User: The target is a response regulator from Alphaproteobacteria, possibly just one domain of it.

Target sequence: MPDPDHSGVTEMSAALRILIVEDEPLIAMDMEMMLQDAGHQVVGEATTVFEVKRLLSGPQPDLACVDMQLADGSSGIDACRAILGQWPDTVVVFITANPSMIPEDFAGGHGVIPKPFSQGGFLAAIEYLCQGITDPPPDMDVPSSLQATPAFARKWQDT

Starting minibinder sequence: LEEYLEEFKELIRELKKRFPKAPEEFLEFYVKAFEFLVRKFRRDPEAVTEEYLERFLEKLREYAKEFGVEDAEEIFEPVAEFMRRFLREVSQ

In silico complex, binder last:
Amino acid sequence: MPDPDHSGVTEMSAALRILIVEDEPLIAMDMEMMLQDAGHQVVGEATTVFEVKRLLSGPQPDLACVDMQLADGSSGIDACRAILGQWPDTVVVFITANPSMIPEDFAGGHGVIPKPFSQGGFLAAIEYLCQGITDPPPDMDVPSSLQATPAFARKWQDT
Amino acid sequence: LEEYLEEFKELIRELKKRFPKAPEEFLEFYVKAFEFLVRKFRRDPEAVTEEYLERFLEKLREYAKEFGVEDAEEIFEPVAEFMRRFLREVSQ
Repeated sequence: MPDPDHSGVTEMSAALRILIVEDEPLIAMDMEMMLQDAGHQVVGEATTVFEVKRLLSGPQPDLACVDMQLADGSSGIDACRAILGQWPDTVVVFITANPSMIPEDFAGGHGVIPKPFSQGGFLAAIEYLCQGITDPPPDMDVPSSLQATPAFARKWQDT
Repeated sequence: LEEYLEEFKELIRELKKRFPKAPEEFLEFYVKAFEFLVRKFRRDPEAVTEEYLERFLEKLREYAKEFGVEDAEEIFEPVAEFMRRFLREVSQ
């Protein structure tokens, strides 16, 4: 029996350890608040590829939310490559106002969330990714707020 | 760094008294912003530079205008000074 105290709240499959790579401070603040309210743990934040690289000596996150435009001319594509180069099992979702600038292979990334995003849309995208990470395949349709990539589907292919 | 968070909440309580027409969600916005700044400093002190802080404050000031609060600038000034003092003291 589900606990009645949880019946009115979005239930997450599991808490994720999440890295935020975003140079706009209020967007990063909004993401962190939404993720924490949904029961996830934000384990790091970076605004540049250099800062991402400083974090790579630490523990692997489950998910990285990576903005395509970063500080100091840094690119979310380069951040994604650095993350997956060190942590091949980490899921990377891009966050961008301009999805057409992402390469066709997504640099190995697992999804795209367009900006601007609503709280509901962002959290639905995160829930879909969370299910794919922790208990695949996801038991929901891909939300309209997320473009899942072929790399994400491959994480739960029969092998 | 918990002592700074409590001192900041005291500042916000003082501002609530001084500006009783300011919506509570507007003042809580600043509490959330300072909590974020403290968490970022804990995770990566080298990333919270004076340059980062001034950019952060500029964005906070712009966002505060969207609330439409009459006394937004008078409230912003002590908030910004607190955050600047925080950085000076924790960076020593």

Advisor: Every structure and binding outcome discussed here is computed, not measured.

User: Comment on whether Arg55Lys, in the binder's third helix, favours or disfavours binding.

Advisor: It is predicted to favour binding. Arg55 hydrogen-bonds to the backbone of the target's Asp23. Lysine keeps that bond, adds a salt bridge to Asp23 and rests against the target's Pro25, so the shorter side chain seems to place its charge better. This variant becomes the reference, the best design so far, on which the next trial builds.

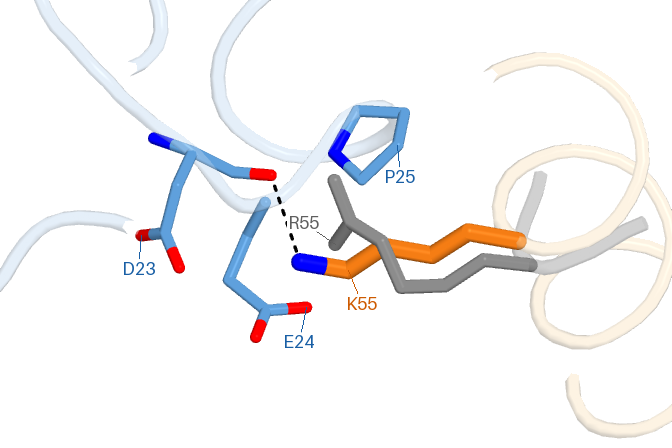
Arg55Lys beside the target's Asp23, Glu24 and Pro25, with the old side chain gray, the new one orange and target residues blue. Throughout, dashed lines are the polar contacts of just the one model drawn; the text follows the consensus of the predictions, so the two can differ.

User: Tell me plainly whether Tyr63Phe, further along that helix, helps or harms binding.

Advisor: It harms predicted binding. Either ring lies against the target's Leu26, but the binder's Arg43 loses its contact and backbone hydrogen bond with the target's Val42. Why removing a hydroxyl has that distant effect is unclear. Tyr63 stays.

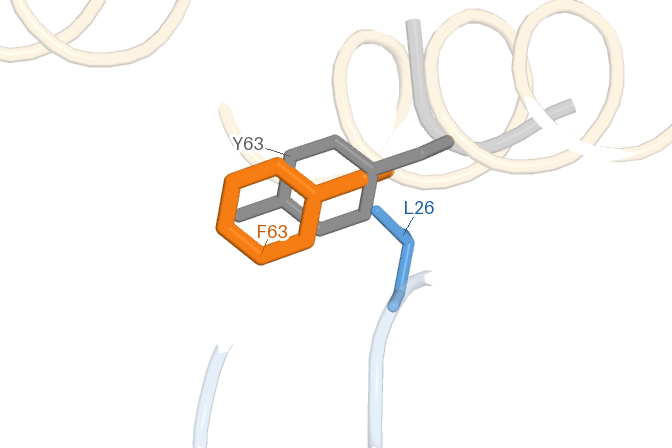
Tyr63Phe with the target's Leu26.

User: Would Ala33Met, in the second helix, leave the binder binding any differently from the reference?

Advisor: Yes, far more weakly, by prediction. Ala33 only grazes the target's Met29, and with methionine no reliable bound arrangement emerges. There may be too little room for a long side chain.

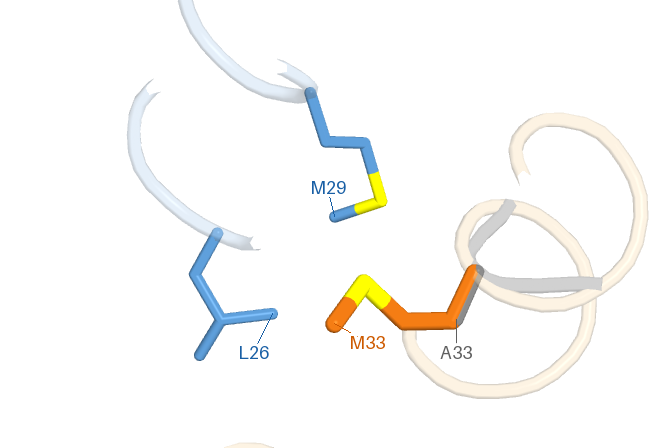
Ala33Met, overlaid on the reference's pose, with the target's Leu26 and Met29.

User: Does neighbouring Lys32Asn favour or disfavour binding?

Advisor: It favours binding in the prediction. Both residues touch the target's Met33, so the contacts do not explain the gain, though a neutral side chain may suit that nonpolar partner better. Asn32 joins Lys55 in the reference.

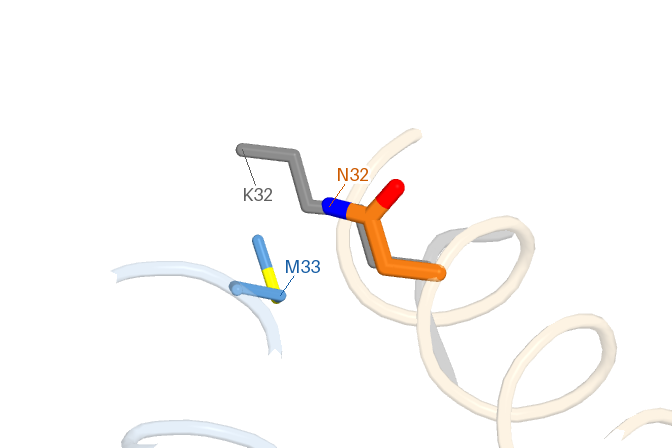
Lys32Asn with the target's Met33.

User: Does Phe56Val, in the third helix, help or harm?

Advisor: It harms predicted binding greatly. The phenylalanine ring sits against the target's Pro25, whereas the valine variant has no dependable placement on the target. Aromatic rings pair well with proline, and valine probably cannot supply the same surface.

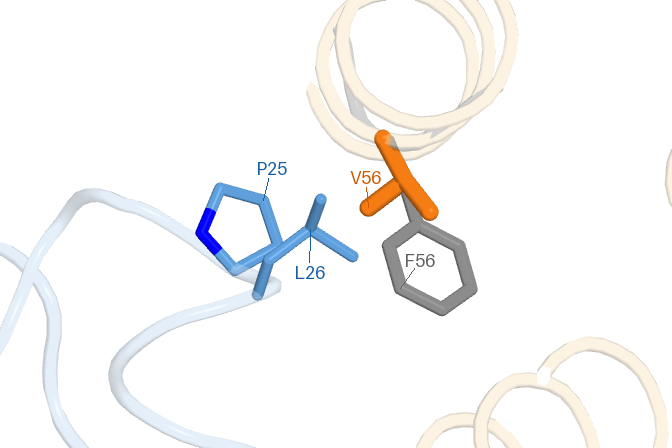
Phe56Val with the target's Pro25 and Leu26.

User: Would Arg39Lys, in the second helix, change binding?

Advisor: Yes, it is expected to be much weaker. Arg39 lies along the target's Glu32 and forms a salt bridge with it. Lysine keeps the charge, yet the complex becomes too uncertain to read. Arginine's reach and broad, hydrogen-bonding tip may be what this site needs.

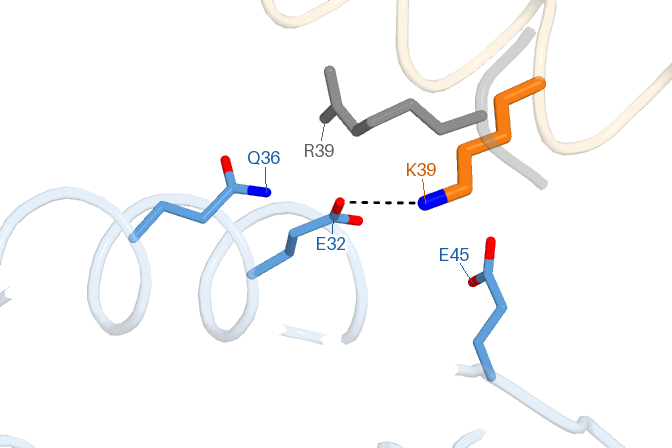
Arg39Lys with the target's Glu32, Gln36 and Glu45.

User: Comment on how Ala33Val affects binding.

Advisor: It is predicted to disfavour binding. Valine makes fuller contact with the target's Met29 than alanine does, but the binder's Leu60 comes away from the target's Leu26. As with methionine, extra bulk may disturb the fit nearby.

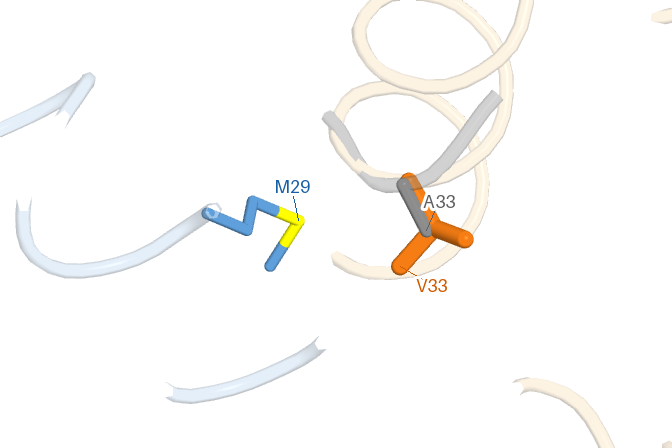
Ala33Val with the target's Met29.

User: Tell me whether Phe36Val, in the second helix, helps or harms.

Advisor: It does great harm to modelled binding. Phe36 spreads across the target's Ala28, Met29, Glu32 and Glu45, and with valine no trustworthy complex is found. The smaller side chain likely leaves much of that patch uncovered.

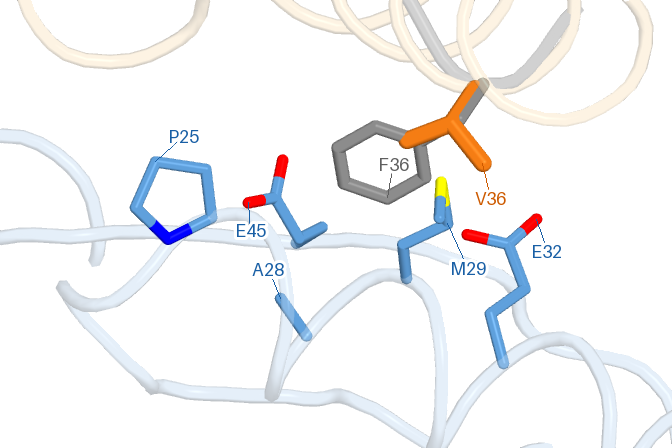
Phe36Val, overlaid on the reference's pose, with the target's Pro25, Ala28, Met29, Glu32 and Glu45.

User: Would Lys59Glu, in the third helix, make the binder bind any differently?

Advisor: Yes, far more strongly, according to the prediction. Lys59 forms a salt bridge with the target's Glu24 and touches its Leu26. Glutamate trades that bridge for a nearby like charge, but lies against both residues and hydrogen-bonds to the Leu26 backbone. Leu26 is near the start of a target helix, where exposed backbone amides welcome a carboxylate.

Elsewhere, the binder's Ala47, Tyr52 and Phe56 gain contacts with the target's Glu51, Thr47 and Met29 respectively, while the binder's Leu60 leaves Leu26. The new bond and this resettling plausibly outweigh the repulsion. Glu59 enters the reference.

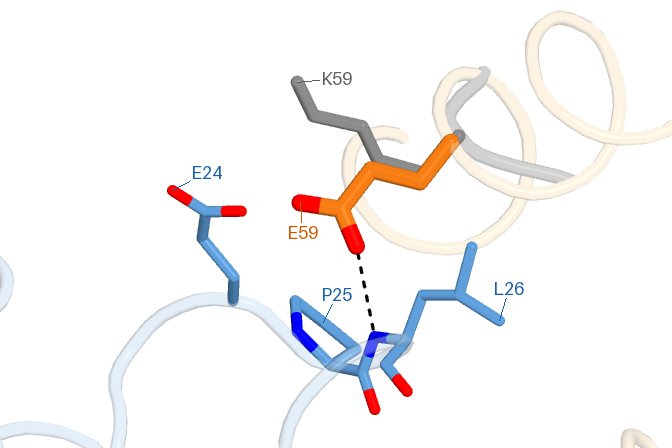
Lys59Glu with the target's Glu24, Pro25 and Leu26.

User: Is Phe36Tyr favourable or unfavourable?

Advisor: Unfavourable for predicted binding. Tyrosine covers the same patch and adds a hydrogen bond to the target's Glu45. However, the binder's Lys40 loses its close fit against Glu45 and its salt bridge to the target's Glu51, and the binder's Arg43 loses its bond to the target's Val42 backbone. The hydroxyl appears to cost its neighbours more than it contributes.

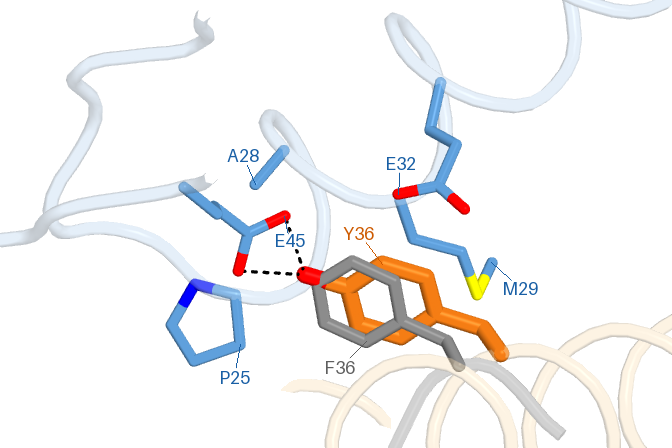
Phe36Tyr with the target's Pro25, Ala28, Met29, Glu32 and Glu45.

User: Plainly, does Arg39Phe help or harm?

Advisor: It harms computed binding severely. The salt bridge to the target's Glu32 disappears, and the ring hardly reaches that residue. The binder's Arg43 gains contact with the target's Val43, evidently too little to compensate. Together with the lysine result, this suggests that both charge and shape matter here.

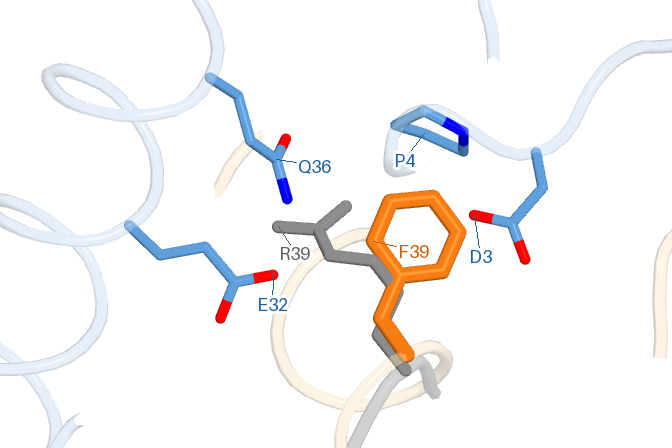
Arg39Phe with the target's Asp3, Pro4, Glu32 and Gln36.

User: Would Phe56Ala bind any differently from the reference?

Advisor: Yes, more weakly in the prediction. Phe56 now touches both Pro25 and Met29 of the target, and alanine reaches only Pro25. The binder's Leu60 regains the target's Leu26, but its Ala47 loses the target's Glu51. The loss is milder than with valine, though that trial used an earlier reference, so the two cannot be compared by size alone.

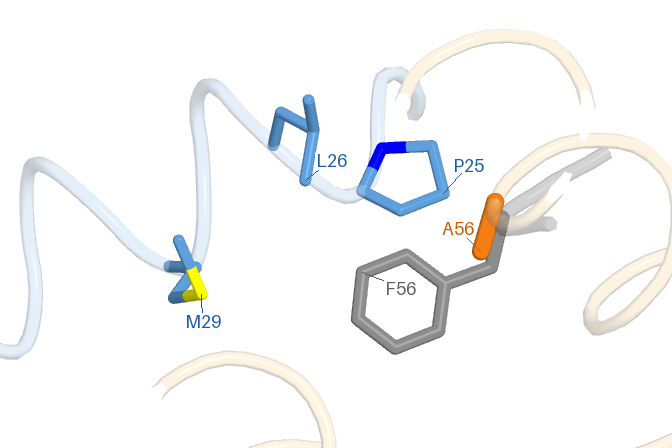
Phe56Ala with the target's Pro25, Leu26 and Met29.

User: Comment on Tyr52Leu, in the third helix.

Advisor: It is expected to disfavour binding. Tyr52 spans the target's Pro25 and Thr47, while leucine keeps only Pro25. The binder's Phe36 and Lys40 also lose packing against the target's Glu32 and Glu45 respectively. The binder does gain a salt bridge from Arg43 to Glu45 and a contact from Lys55 to the target's Glu24, but tyrosine's longer reach seems to be worth more.

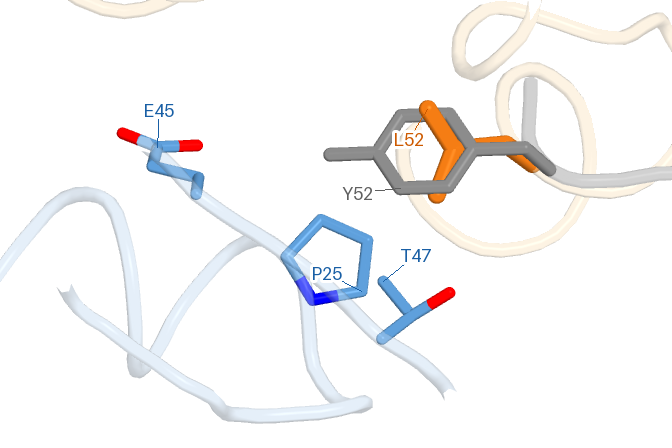
Tyr52Leu with the target's Pro25, Glu45 and Thr47.

User: Tell me whether Phe56Tyr helps or harms.

Advisor: It harms predicted binding. Tyrosine retains the target's Pro25 but loses its Met29, perhaps because accommodating the polar hydroxyl shifts the ring. Neither smaller side chains nor a more polar ring match phenylalanine here.

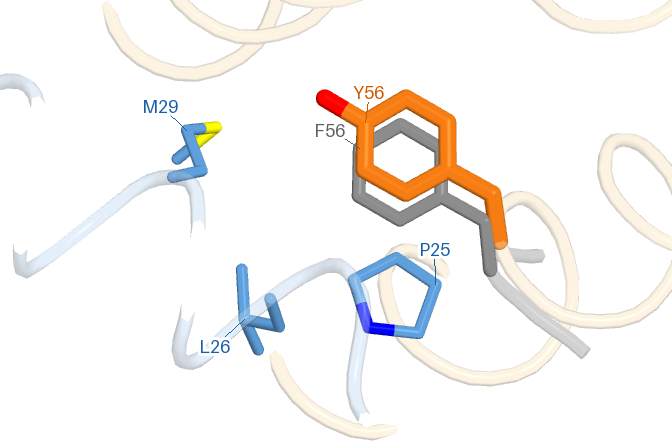
Phe56Tyr with the target's Pro25, Leu26 and Met29.

User: Would Glu46Pro, in the loop between the second and third helices, alter binding?

Advisor: No, predicted binding is essentially the same. In the reference, Glu46 only brushes the target's Arg54, and proline does likewise, so there seems to be little to lose. The substitution is not carried forward.

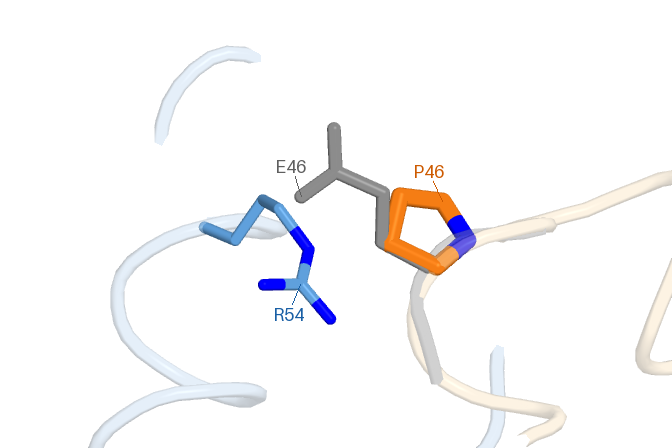
Glu46Pro with the target's Arg54.

User: Does Lys40Tyr, in the second helix, favour or disfavour binding?

Advisor: It disfavours modelled binding. Lys40 forms salt bridges with the target's Glu45 and Glu51 and hydrogen-bonds to the Glu45 backbone. Tyrosine still leans on Glu45 and hydrogen-bonds to Glu51, but gives up the bridges and the backbone bond. Although the binder's Arg43 picks up a bridge to Glu45, this acidic spot apparently prefers a positive charge at position 40.

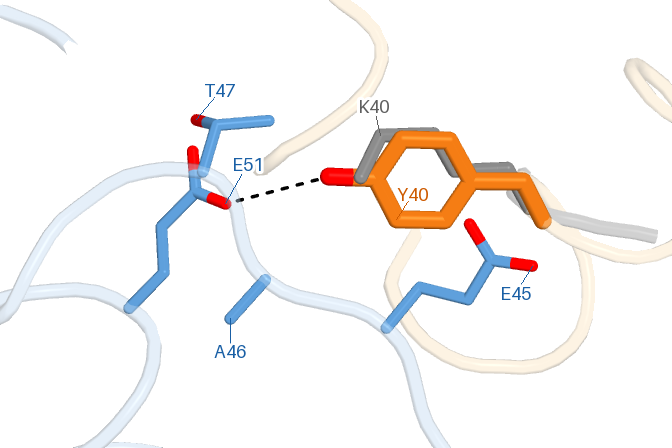
Lys40Tyr with the target's Glu45, Ala46, Thr47 and Glu51.

User: Does Ala33Ile help or harm?

Advisor: It harms predicted binding by a wide margin. Isoleucine presses against the target's Met29, which alanine scarcely meets, while the binder's Phe56 loses its contact with that methionine. Every larger residue tried here does worse than alanine, which suggests crowding.

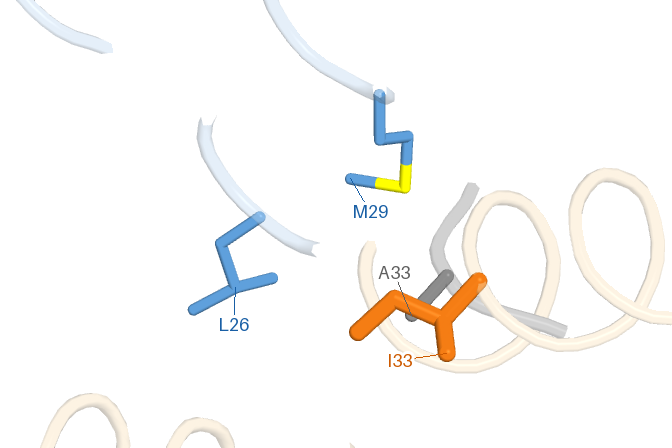
Ala33Ile with the target's Leu26 and Met29.

User: Which design is best overall?

Advisor: The one carrying Lys32Asn, Arg55Lys and Lys59Glu. It is predicted to bind far better than the starting design, and its interface is modelled with confidence.

Final sequence: LEEYLEEFKELIRELKKRFPKAPEEFLEFYVNAFEFLVRKFRRDPEAVTEEYLEKFLEELREYAKEFGVEDAEEIFEPVAEFMRRFLREVSQ

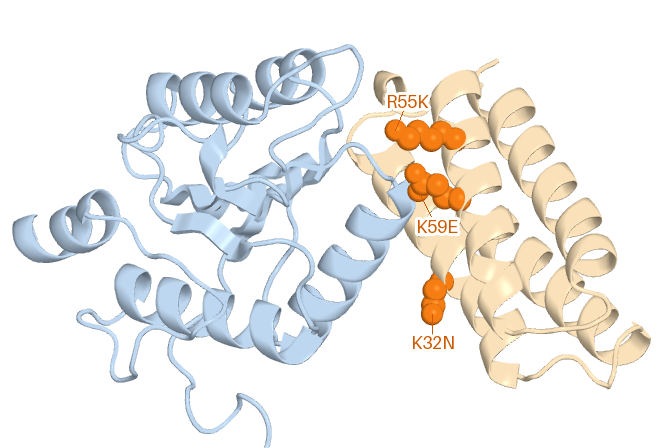
The whole final complex, with the target pale blue, the binder pale orange and the side chains that differ from the start as orange spheres.

User: What does this target want from a binder?

Advisor: The predictions favour aromatic cover for the target's nonpolar patch around Pro25, Leu26, Ala28 and Met29. That means phenylalanine at binder positions 36 and 56, and tyrosine at 52 and 63. The binder's Phe29 also meets Met29, though it is untested. Position 33 does best as alanine, and asparagine is preferred to lysine at 32, beside the target's Met33.

Around that patch, they favour precisely placed positive charges on the binder: Arg39 for the target's Glu32, Lys40 for its Glu45 and Glu51, and Lys55 for its Asp23. The binder's Arg43 and Asp44, both untested, add salt bridges to the target's Glu32 and Arg54 respectively. At position 59 they favour glutamate, which reaches the target's Leu26 backbone despite the acidic neighbour. Loop position 46 tolerates proline without gain.

They argue against enlarging position 33, shrinking the rings at 36, 52 or 56, and removing the positive charge at 39 or 40. Even conservative substitutions need care, since swapping phenylalanine and tyrosine at 36, 56 or 63, or putting lysine at 39, weakens predicted binding.